Designing a minibinder against a PadR family regulator

The target is a PadR family transcriptional regulator from Micrococcaceae, or possibly one domain of it. Its sequence is: MSDQREKIATNIRKGVLEYCVLASLASGDKYGLELAEALTARKLTAGEGSLYPLLARMKATGLVETYWEEGASGRKRKYYTITEHGHLMVGEFRGVWEAISMQVTDLLGEQHGIDS

The binder is a helical protein of 94 residues that starts as: GEEELDEDFRILDRLFEAALDRVEERAERARENGENAAAVVEEGVRLVFNAFDEFFSALLARHGSGESRREIREFRDAFFDELREWKEVLLREF

Structure prediction before any mutation:
Amino acid sequence: MSDQREKIATNIRKGVLEYCVLASLASGDKYGLELAEALTARKLTAGEGSLYPLLARMKATGLVETYWEEGASGRKRKYYTITEHGHLMVGEFRGVWEAISMQVTDLLGEQHGIDS
Amino acid sequence: GEEELDEDFRILDRLFEAALDRVEERAERARENGENAAAVVEEGVRLVFNAFDEFFSALLARHGSGESRREIREFRDAFFDELREWKEVLLREF
């Protein structure tokens, strides 16, 4: 992948990452590392490190809640759960993403009228 | 570059998990032996904080761009907030 293509992809992913986090949590509660692995497997994060700053903001804005529970090893882990507000935002994002995707695709395929 | 920073963050996440596991194991052993588990937690968390604070300082020294430095500081701040919250949760259980 060219350096330019990867930079474009990274910027786009940063703009949608919050909603990807919410969508991943809609399929089940996850702790931070588990969430990072799920998103990396889908190539929705460009290998950026921790999601902690984003998750902290999402909790502060009411999109997720947290609770502490023992994981498989017995260690307490901070689990994230999507809230009712978070679910509403996923729904809104789905509609917005479909519309914007179509608008961008149409523009890129548009017959030249005035552009040069 | 950004790939190096992402790799550093990923490694740091794994080391963090391992360090917390060790603190919890030591605290549980202390509790089982009738020793002061809270003191073990306090000491363990202090050691984790000092080690990772040193790591973040080195990371900031290696990266010159304002964007990279901002990302490192945000990661660091969130990381230590989680460490503090984890400590409080664990101390409630002794």

The target site includes Leu33, a stretch from Ala46 to Pro53 that passes from loop into helix, and the strands and connecting loop from Trp68 to Lys78. All structures and binding effects here come from computer models, not from measurements. Each step edits the binder's parent sequence, the best design so far, and is compared with it.

The starting design has no reliable placement on the target, so its residues have no known partners. What happens with Asp6Glu in the binder's first helix and Trp86His in its third? Predicted binding is about the same, and the parent stays. A longer acid and a smaller ring leave the placement unresolved.

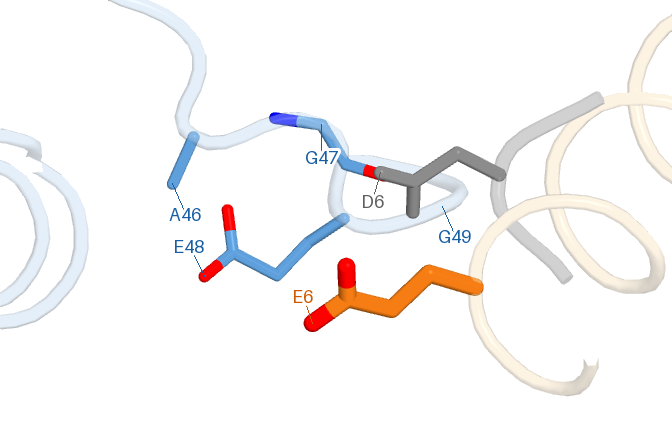
Asp6Glu near target Ala46 to Gly49, with the old side chain gray, the new one orange and target residues blue. Dashes in these pictures mark polar contacts in a single prediction; the text follows the consensus of the predictions, so the two can differ.

What about Leu20Glu in the first helix with Glu71Arg and Glu82Lys in the third, again without known contacts? The predicted effect is negative, and the edits are dropped. One adds a charge and two reverse one, but with the position still uncertain, contacts offer no explanation.

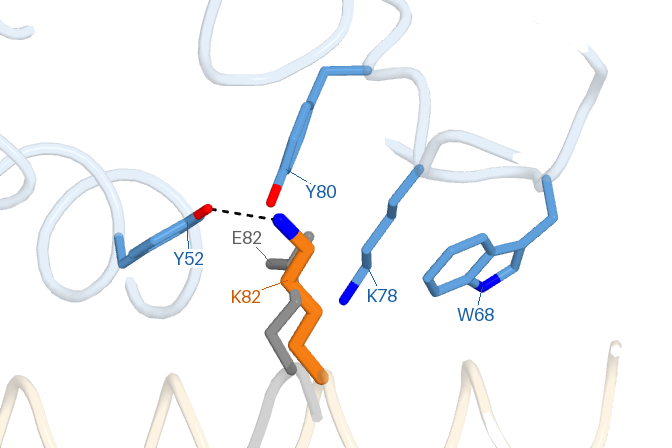
Glu82Lys near target Tyr52, Trp68, Lys78 and Tyr80.

How does the same unplaced parent respond to Asp21Ser, Glu67Gly and Glu93Asp? The modelled interaction hardly changes, so the parent stands. Some contacts do appear: binder Asp93 forms a salt bridge with target Lys76, and binder Ser21 grazes target Arg75, while binder Gly67 has no lasting partner.

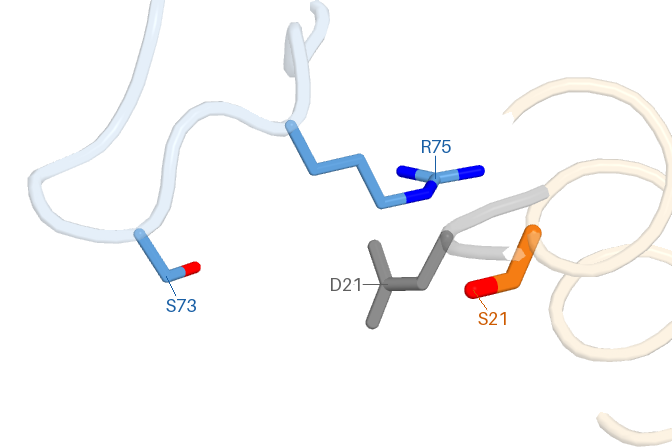
Asp21Ser near target Ser73 and Arg75.

What follows from Glu17Ser and Glu74Lys, which remove an acid from each of those two helices? Predicted binding is weaker, and neither edit is kept. No dependable pose emerges. Losing negative charge may be unhelpful at a site with several basic residues.

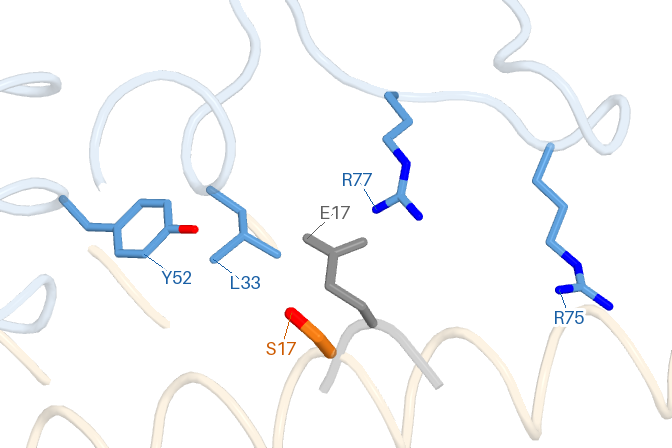
Glu17Ser near target Leu33, Tyr52, Arg75 and Arg77.

Suppose those two positions take Glu17Arg and Glu74Thr instead, together with Glu85Tyr? This set is predicted to weaken binding and is discarded. The binder remains unplaced, and although the shift toward positive charge is again a suspect, no single edit can be blamed.

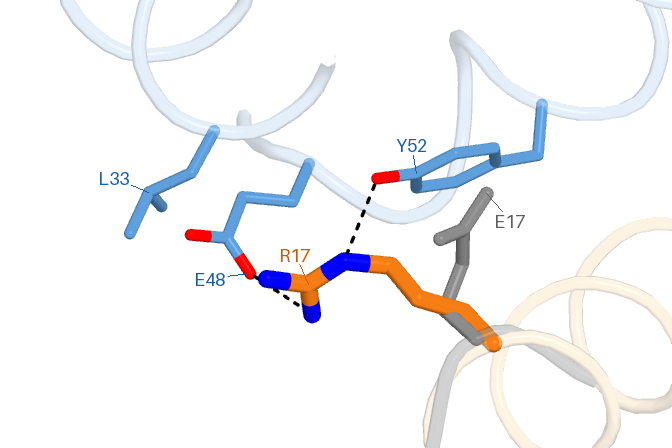
Glu17Arg near target Leu33, Glu48 and Tyr52, with the old binder overlaid on the new pose.

What do Asp6Glu, Glu17Asp and Leu90Asp do to the starting design? The modelled interaction gets stronger, and this becomes the parent sequence, now with a defined pose. Binder Glu6 hydrogen-bonds to the backbone of target Gly47 and Glu48. Binder Asp17 lies against target Leu33 and forms salt bridges with Arg75 and Arg77, while binder Asp90 has no consistent contact. A short acid may suit the arginine pair, but the three edits share the credit, and Asp6Glu brought no gain in its earlier combination.

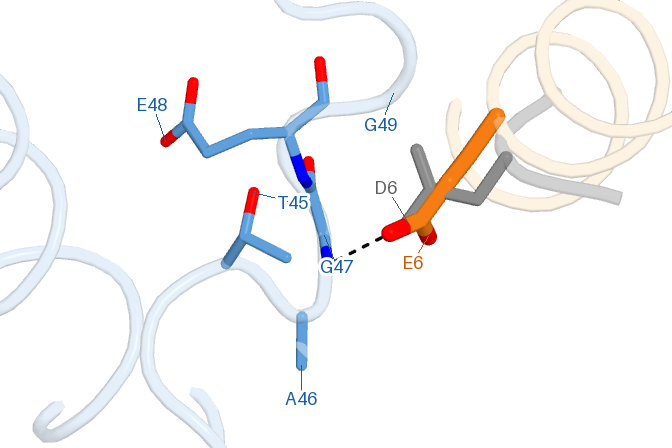
Asp6Glu beside target Thr45 to Gly49.

Binder Asp13 only brushes target Ser50 and Tyr52, while binder Asp21 hydrogen-bonds to target Ser73 and pairs with Arg75 and Arg77. What comes of Asp13Lys with Asp21Glu? Predicted binding is essentially unchanged, and the parent is retained. Binder Lys13 rests on target Tyr52 and binder Glu21 on target Arg75. Binder Asp17 loses its bridge to that arginine, but binder Glu25 and Glu74 gain bridges to target Arg75 and Arg57, so the changes may cancel.

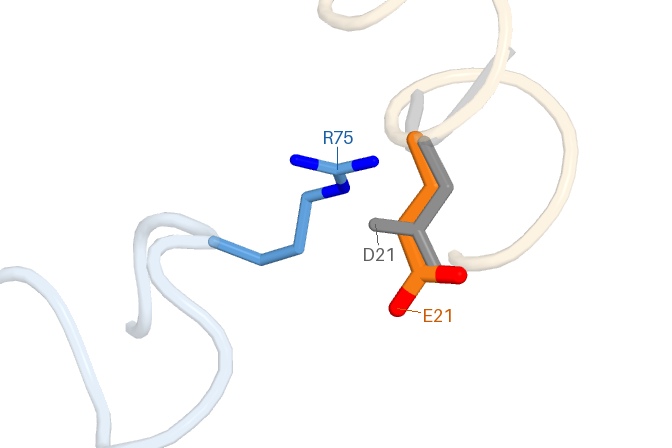
Asp21Glu beside target Arg75, with the old binder overlaid on the new pose.

Binder Glu2 has no regular partner, and binder Glu82 touches target Tyr52. Binder Glu85 lies against target Trp68, hydrogen-bonds to it and pairs with Lys78. How do Glu2Asp, Glu82Asp and Glu85Pro fare? Predicted binding is far weaker, and they are rejected. The pose is no longer reliable. Proline cannot make the glutamate's polar contacts and tends to disrupt helices, making it a plausible cause.

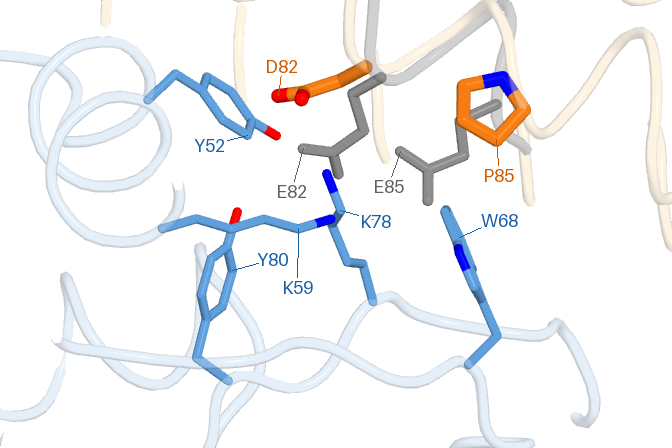
Glu82Asp and Glu85Pro near target Tyr52, Trp68 and Lys78, with the variant overlaid on the earlier pose.

What if Glu24Pro, at a residue resting on target Arg75, accompanies Glu85Tyr, at the partner of target Trp68 and Lys78? The predicted effect is strongly negative, so the parent stays. The binder again loses its defined position. A proline in the first helix and the loss of a salt bridge could both contribute.

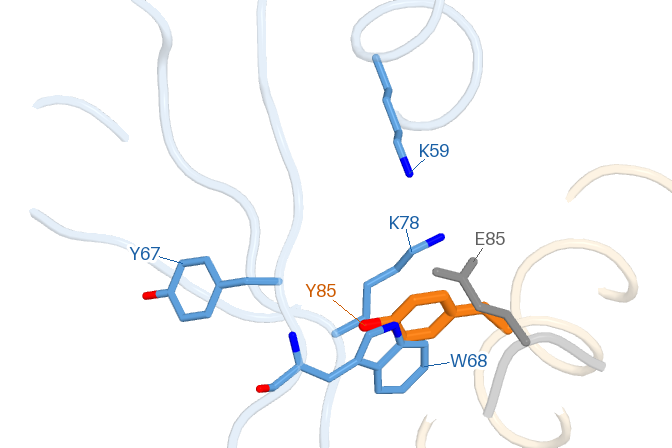
Glu85Tyr near target Lys59, Tyr67, Trp68 and Lys78, with the variant overlaid on the earlier pose.

Binder Phe79 makes only glancing contact with target Tyr52. What does Phe79Tyr do alongside Glu85Leu, at the same partner of target Trp68 and Lys78? The modelled interaction gets much weaker, and the pair is set aside. The placement becomes uncertain even without a proline. Every replacement of binder Glu85 has come with a predicted loss, suggesting that its acid matters, although it is never edited alone.

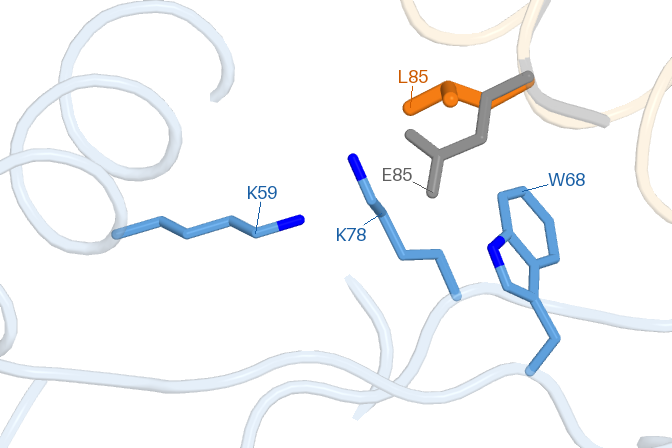
Glu85Leu near target Lys59, Trp68 and Lys78, with the variant overlaid on the earlier pose.

Binder Glu25 makes no persistent contact with the target. What is the effect of Glu25Asp alone? Predicted binding stays about level, and the edit is not adopted. The shorter acid also lacks a partner, which probably explains the indifference, though binder Phe9 now touches target Ser50.

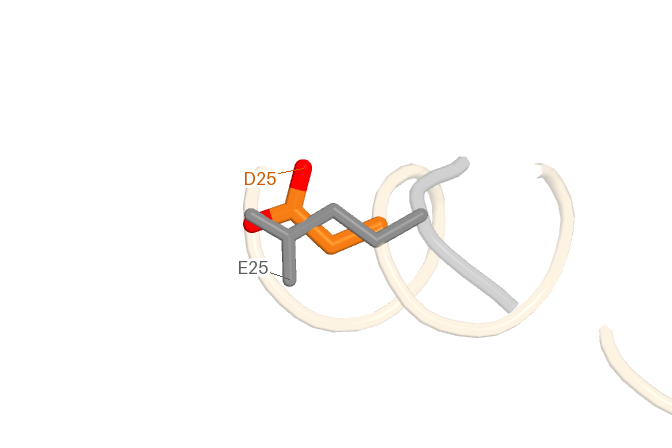
Glu25Asp, with no target residue close enough to draw.

Binder Asp17 meets target Leu33, Arg75 and Arg77. Binder Trp86 lies against target Trp68 and Arg75 and hydrogen-bonds to the backbone of Lys76, while binder Val89 touches target Trp68 and Lys76. What results from Asp17Tyr, Trp86Glu and Val89Trp? They are predicted to weaken binding greatly and are dropped. No trustworthy pose remains. Lost salt bridges, a missing ring and added bulk are all possible causes.

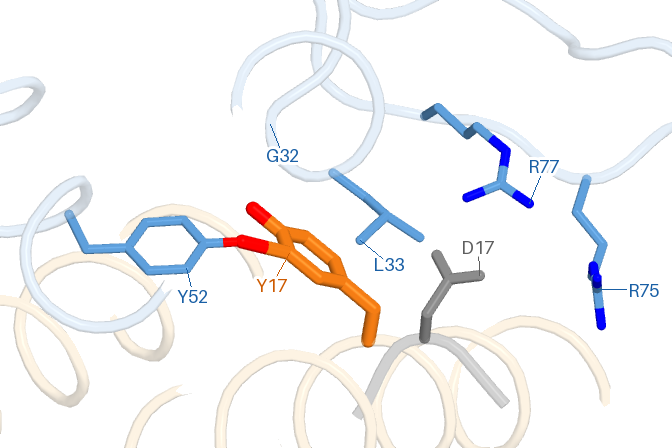
Asp17Tyr near target Gly32, Leu33, Tyr52, Arg75 and Arg77.

What happens with Trp86Arg alone, at that same contact with target Trp68, Arg75 and Lys76? Predicted binding is much weaker, and the tryptophan stays. The model can no longer place the binder with confidence, and here one edit is responsible. The broad indole ring probably supplies packing that a flexible, positive side chain cannot match among basic neighbors.

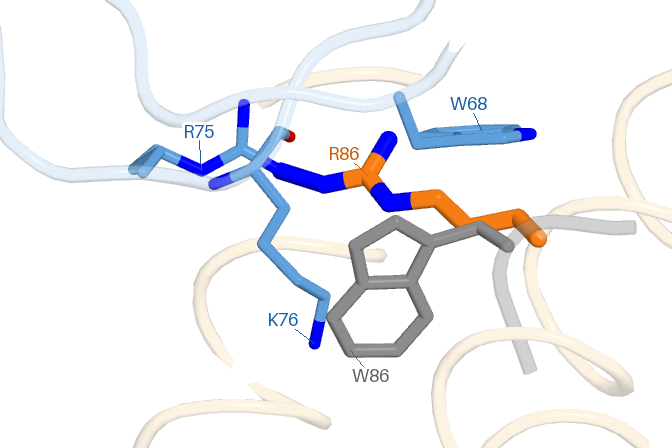
Trp86Arg near target Trp68, Arg75 and Lys76.

Binder Leu20 and Glu24 both lean on target Arg75. How do Leu20Val and Glu24Lys compare with the parent? The modelled interaction gets weaker, so they are not kept. Binder Val20 still reaches the arginine, but binder Lys24 only skims target Gly74. Binder Asp21 loses its links to target Ser73 and Arg77, and binder Asp17 leaves target Leu33. A smaller side chain and a reversed charge may loosen this patch.

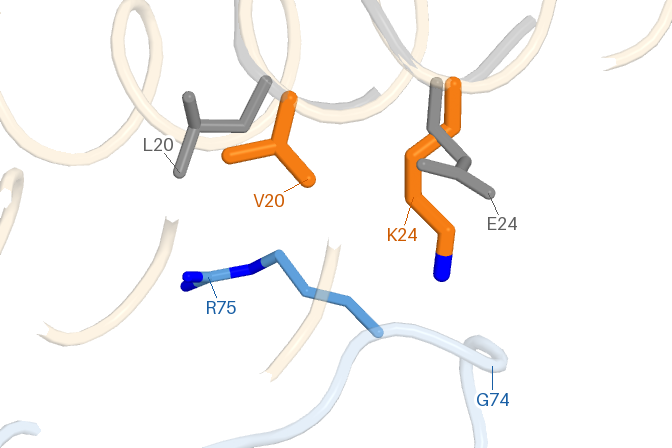
Leu20Val and Glu24Lys near target Gly74 and Arg75, with the old binder overlaid on the new pose.

What does Asp13Phe do, at a residue that just grazes target Ser50 and Tyr52? The predicted effect is positive, and the edit enters the parent sequence. The ring nestles against target Gly32, Leu33, Leu51 and Tyr52. Binder Arg10 also gains a salt bridge with target Glu48, and binder Glu74 reaches target Pro53. This largely nonpolar surface seems to suit a ring better than the aspartate or the lysine tried earlier.

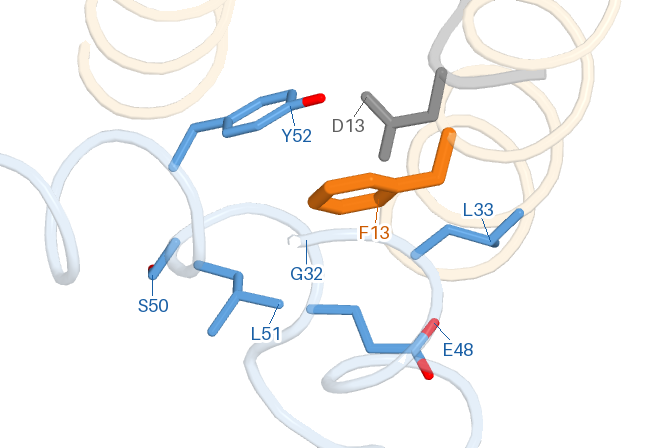
Asp13Phe among target Gly32, Leu33, Glu48, Ser50, Leu51 and Tyr52.

Binder Phe75 touches target Gly49 and Tyr52, and binder Ala78 touches target Tyr52 and Pro53. What comes of Phe75Ile with Ala78Ile? Predicted binding is stronger, and both edits are carried forward. Binder Ile75 now covers target Gly49 and Pro53, while binder Ile78 keeps the alanine's partners. Binder Arg14 gains a bridge to target Glu48, though binder Phe79 and Glu82 lose packing against target Tyr52. Two medium, branched side chains may fit this helix more evenly than one large and one small.

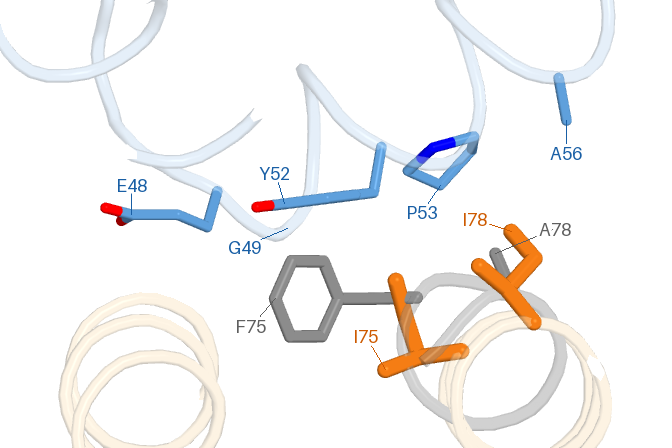
Phe75Ile and Ala78Ile beside target Glu48, Gly49, Tyr52, Pro53 and Ala56.

Binder Glu71 has only faint contact with target Gly49, as does binder Glu82 with target Tyr52, Trp68 and Lys78. What about Glu71His with Glu82Leu? The pair is predicted to strengthen binding and joins the parent sequence. Binder His71 sits against target Gly49 and hydrogen-bonds to its backbone. Binder Leu82 settles against target Trp68 and Lys78, where an aromatic ring and the lysine's carbon chain plausibly favor a nonpolar neighbor. Either edit, or both, may supply the gain.

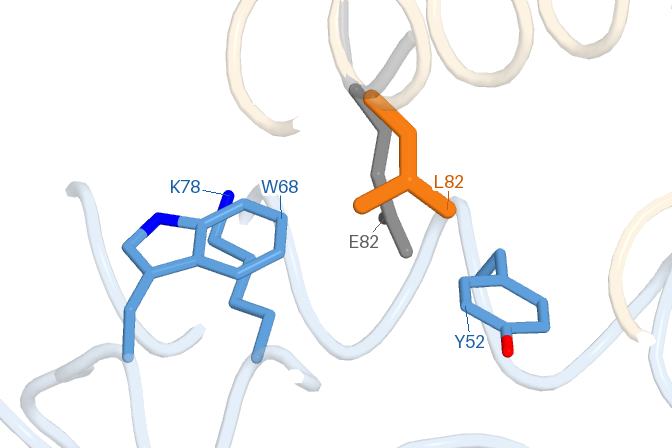
Glu82Leu beside target Tyr52, Trp68 and Lys78.

Binder Arg10 now lies against target Glu48, and binder Trp86 against target Trp68 and Arg75. How does this parent take Arg10Lys with Trp86Arg? Predicted binding is weaker, and the parent stands. Binder Lys10 keeps its partner. Binder Arg86 touches target Trp68 and Lys76 and hydrogen-bonds to the latter's backbone, but sits near the like charge of Arg77. Binder Asp17 and Leu20 lose their hold on target Arg75, suggesting that the tryptophan helps organize this region.

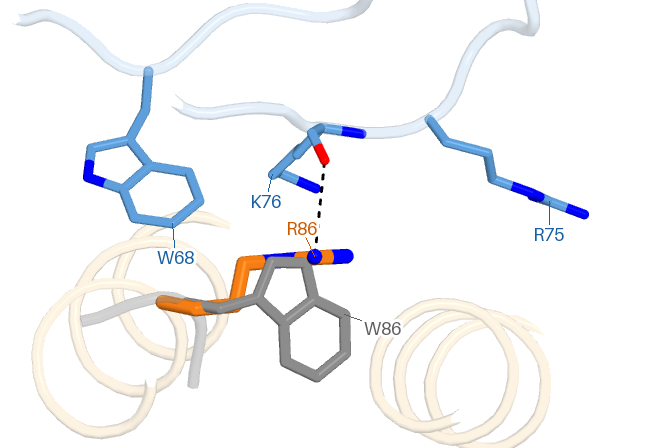
Trp86Arg beside target Trp68, Arg75 and Lys76.

And what if Trp86Arg, at that same contact, comes with Glu24Leu, at a residue lying against target Arg75? The modelled interaction gets far weaker, and both are rejected. Binder Leu24 keeps the arginine contact, and binder Arg86 meets target Trp68 and the Lys76 backbone. Salt bridges from binder Asp17 to target Arg75 and from binder Arg14 to target Glu48 disappear, although binder Glu25 gains one to target Arg75. Losing the tryptophan is again a likely cause, but the contacts do not clearly explain the larger drop.

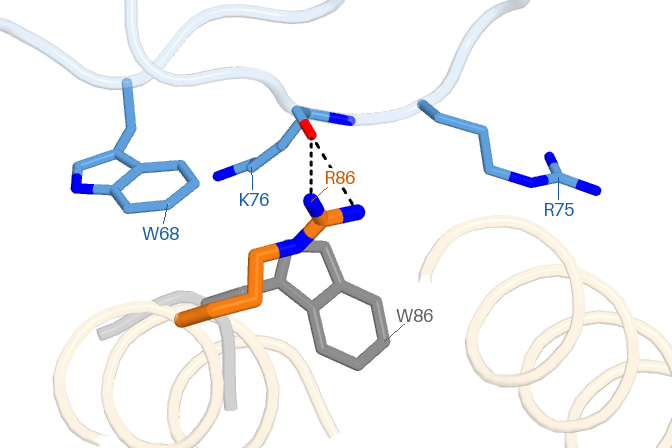
Trp86Arg with target Trp68, Arg75 and Lys76.

The best design overall carries Asp6Glu, Asp13Phe, Glu17Asp, Glu71His, Phe75Ile, Ala78Ile, Glu82Leu and Leu90Asp. Its predicted binding is far stronger than at the start, and its interface is modelled with confidence. Its sequence is: GEEELEEDFRILFRLFDAALDRVEERAERARENGENAAAVVEEGVRLVFNAFDEFFSALLARHGSGESRRHIREIRDIFFDLLREWKEVDLREF

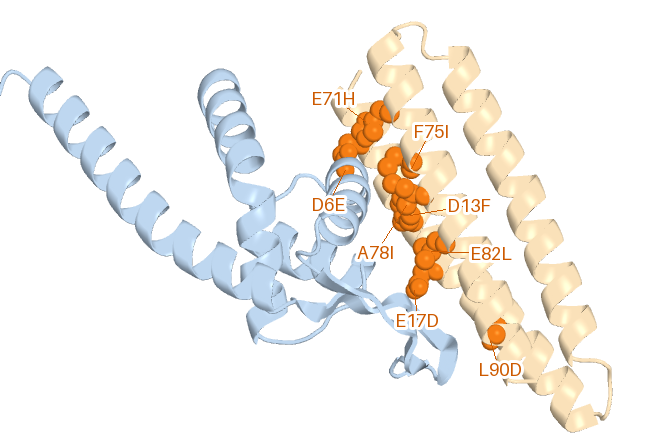
The final complex, with the target pale blue, the binder pale orange and side chains that differ from the start as orange spheres.

On the binder's first helix, the predictions favor an aromatic ring at position 13 against target Glu48 and Tyr52, and acids at 17 and 21 facing target Arg75 and Arg77. Binder Glu6 bonds to the target backbone from Gly47 to Gly49, binder Arg10 and Arg14 meet target Glu48, and binder Leu20 and Glu24 flank target Arg75.

On the third helix, they favor histidine at 71 to bond with target Gly49, and branched nonpolar side chains at 75 and 78 over target Tyr52 and Pro53. Around target Trp68 they favor binder Leu82, Trp86 and Val89, with binder Glu85 and Glu93 pairing with target Lys78 and Lys76.

The clearest single-edit evidence is for having phenylalanine at binder position 13 and avoiding arginine in place of Trp86. Combined edits also argue, less directly, against helix prolines, against losing the acids at binder positions 17 and 85, and against adding positive charge opposite the target's basic strands.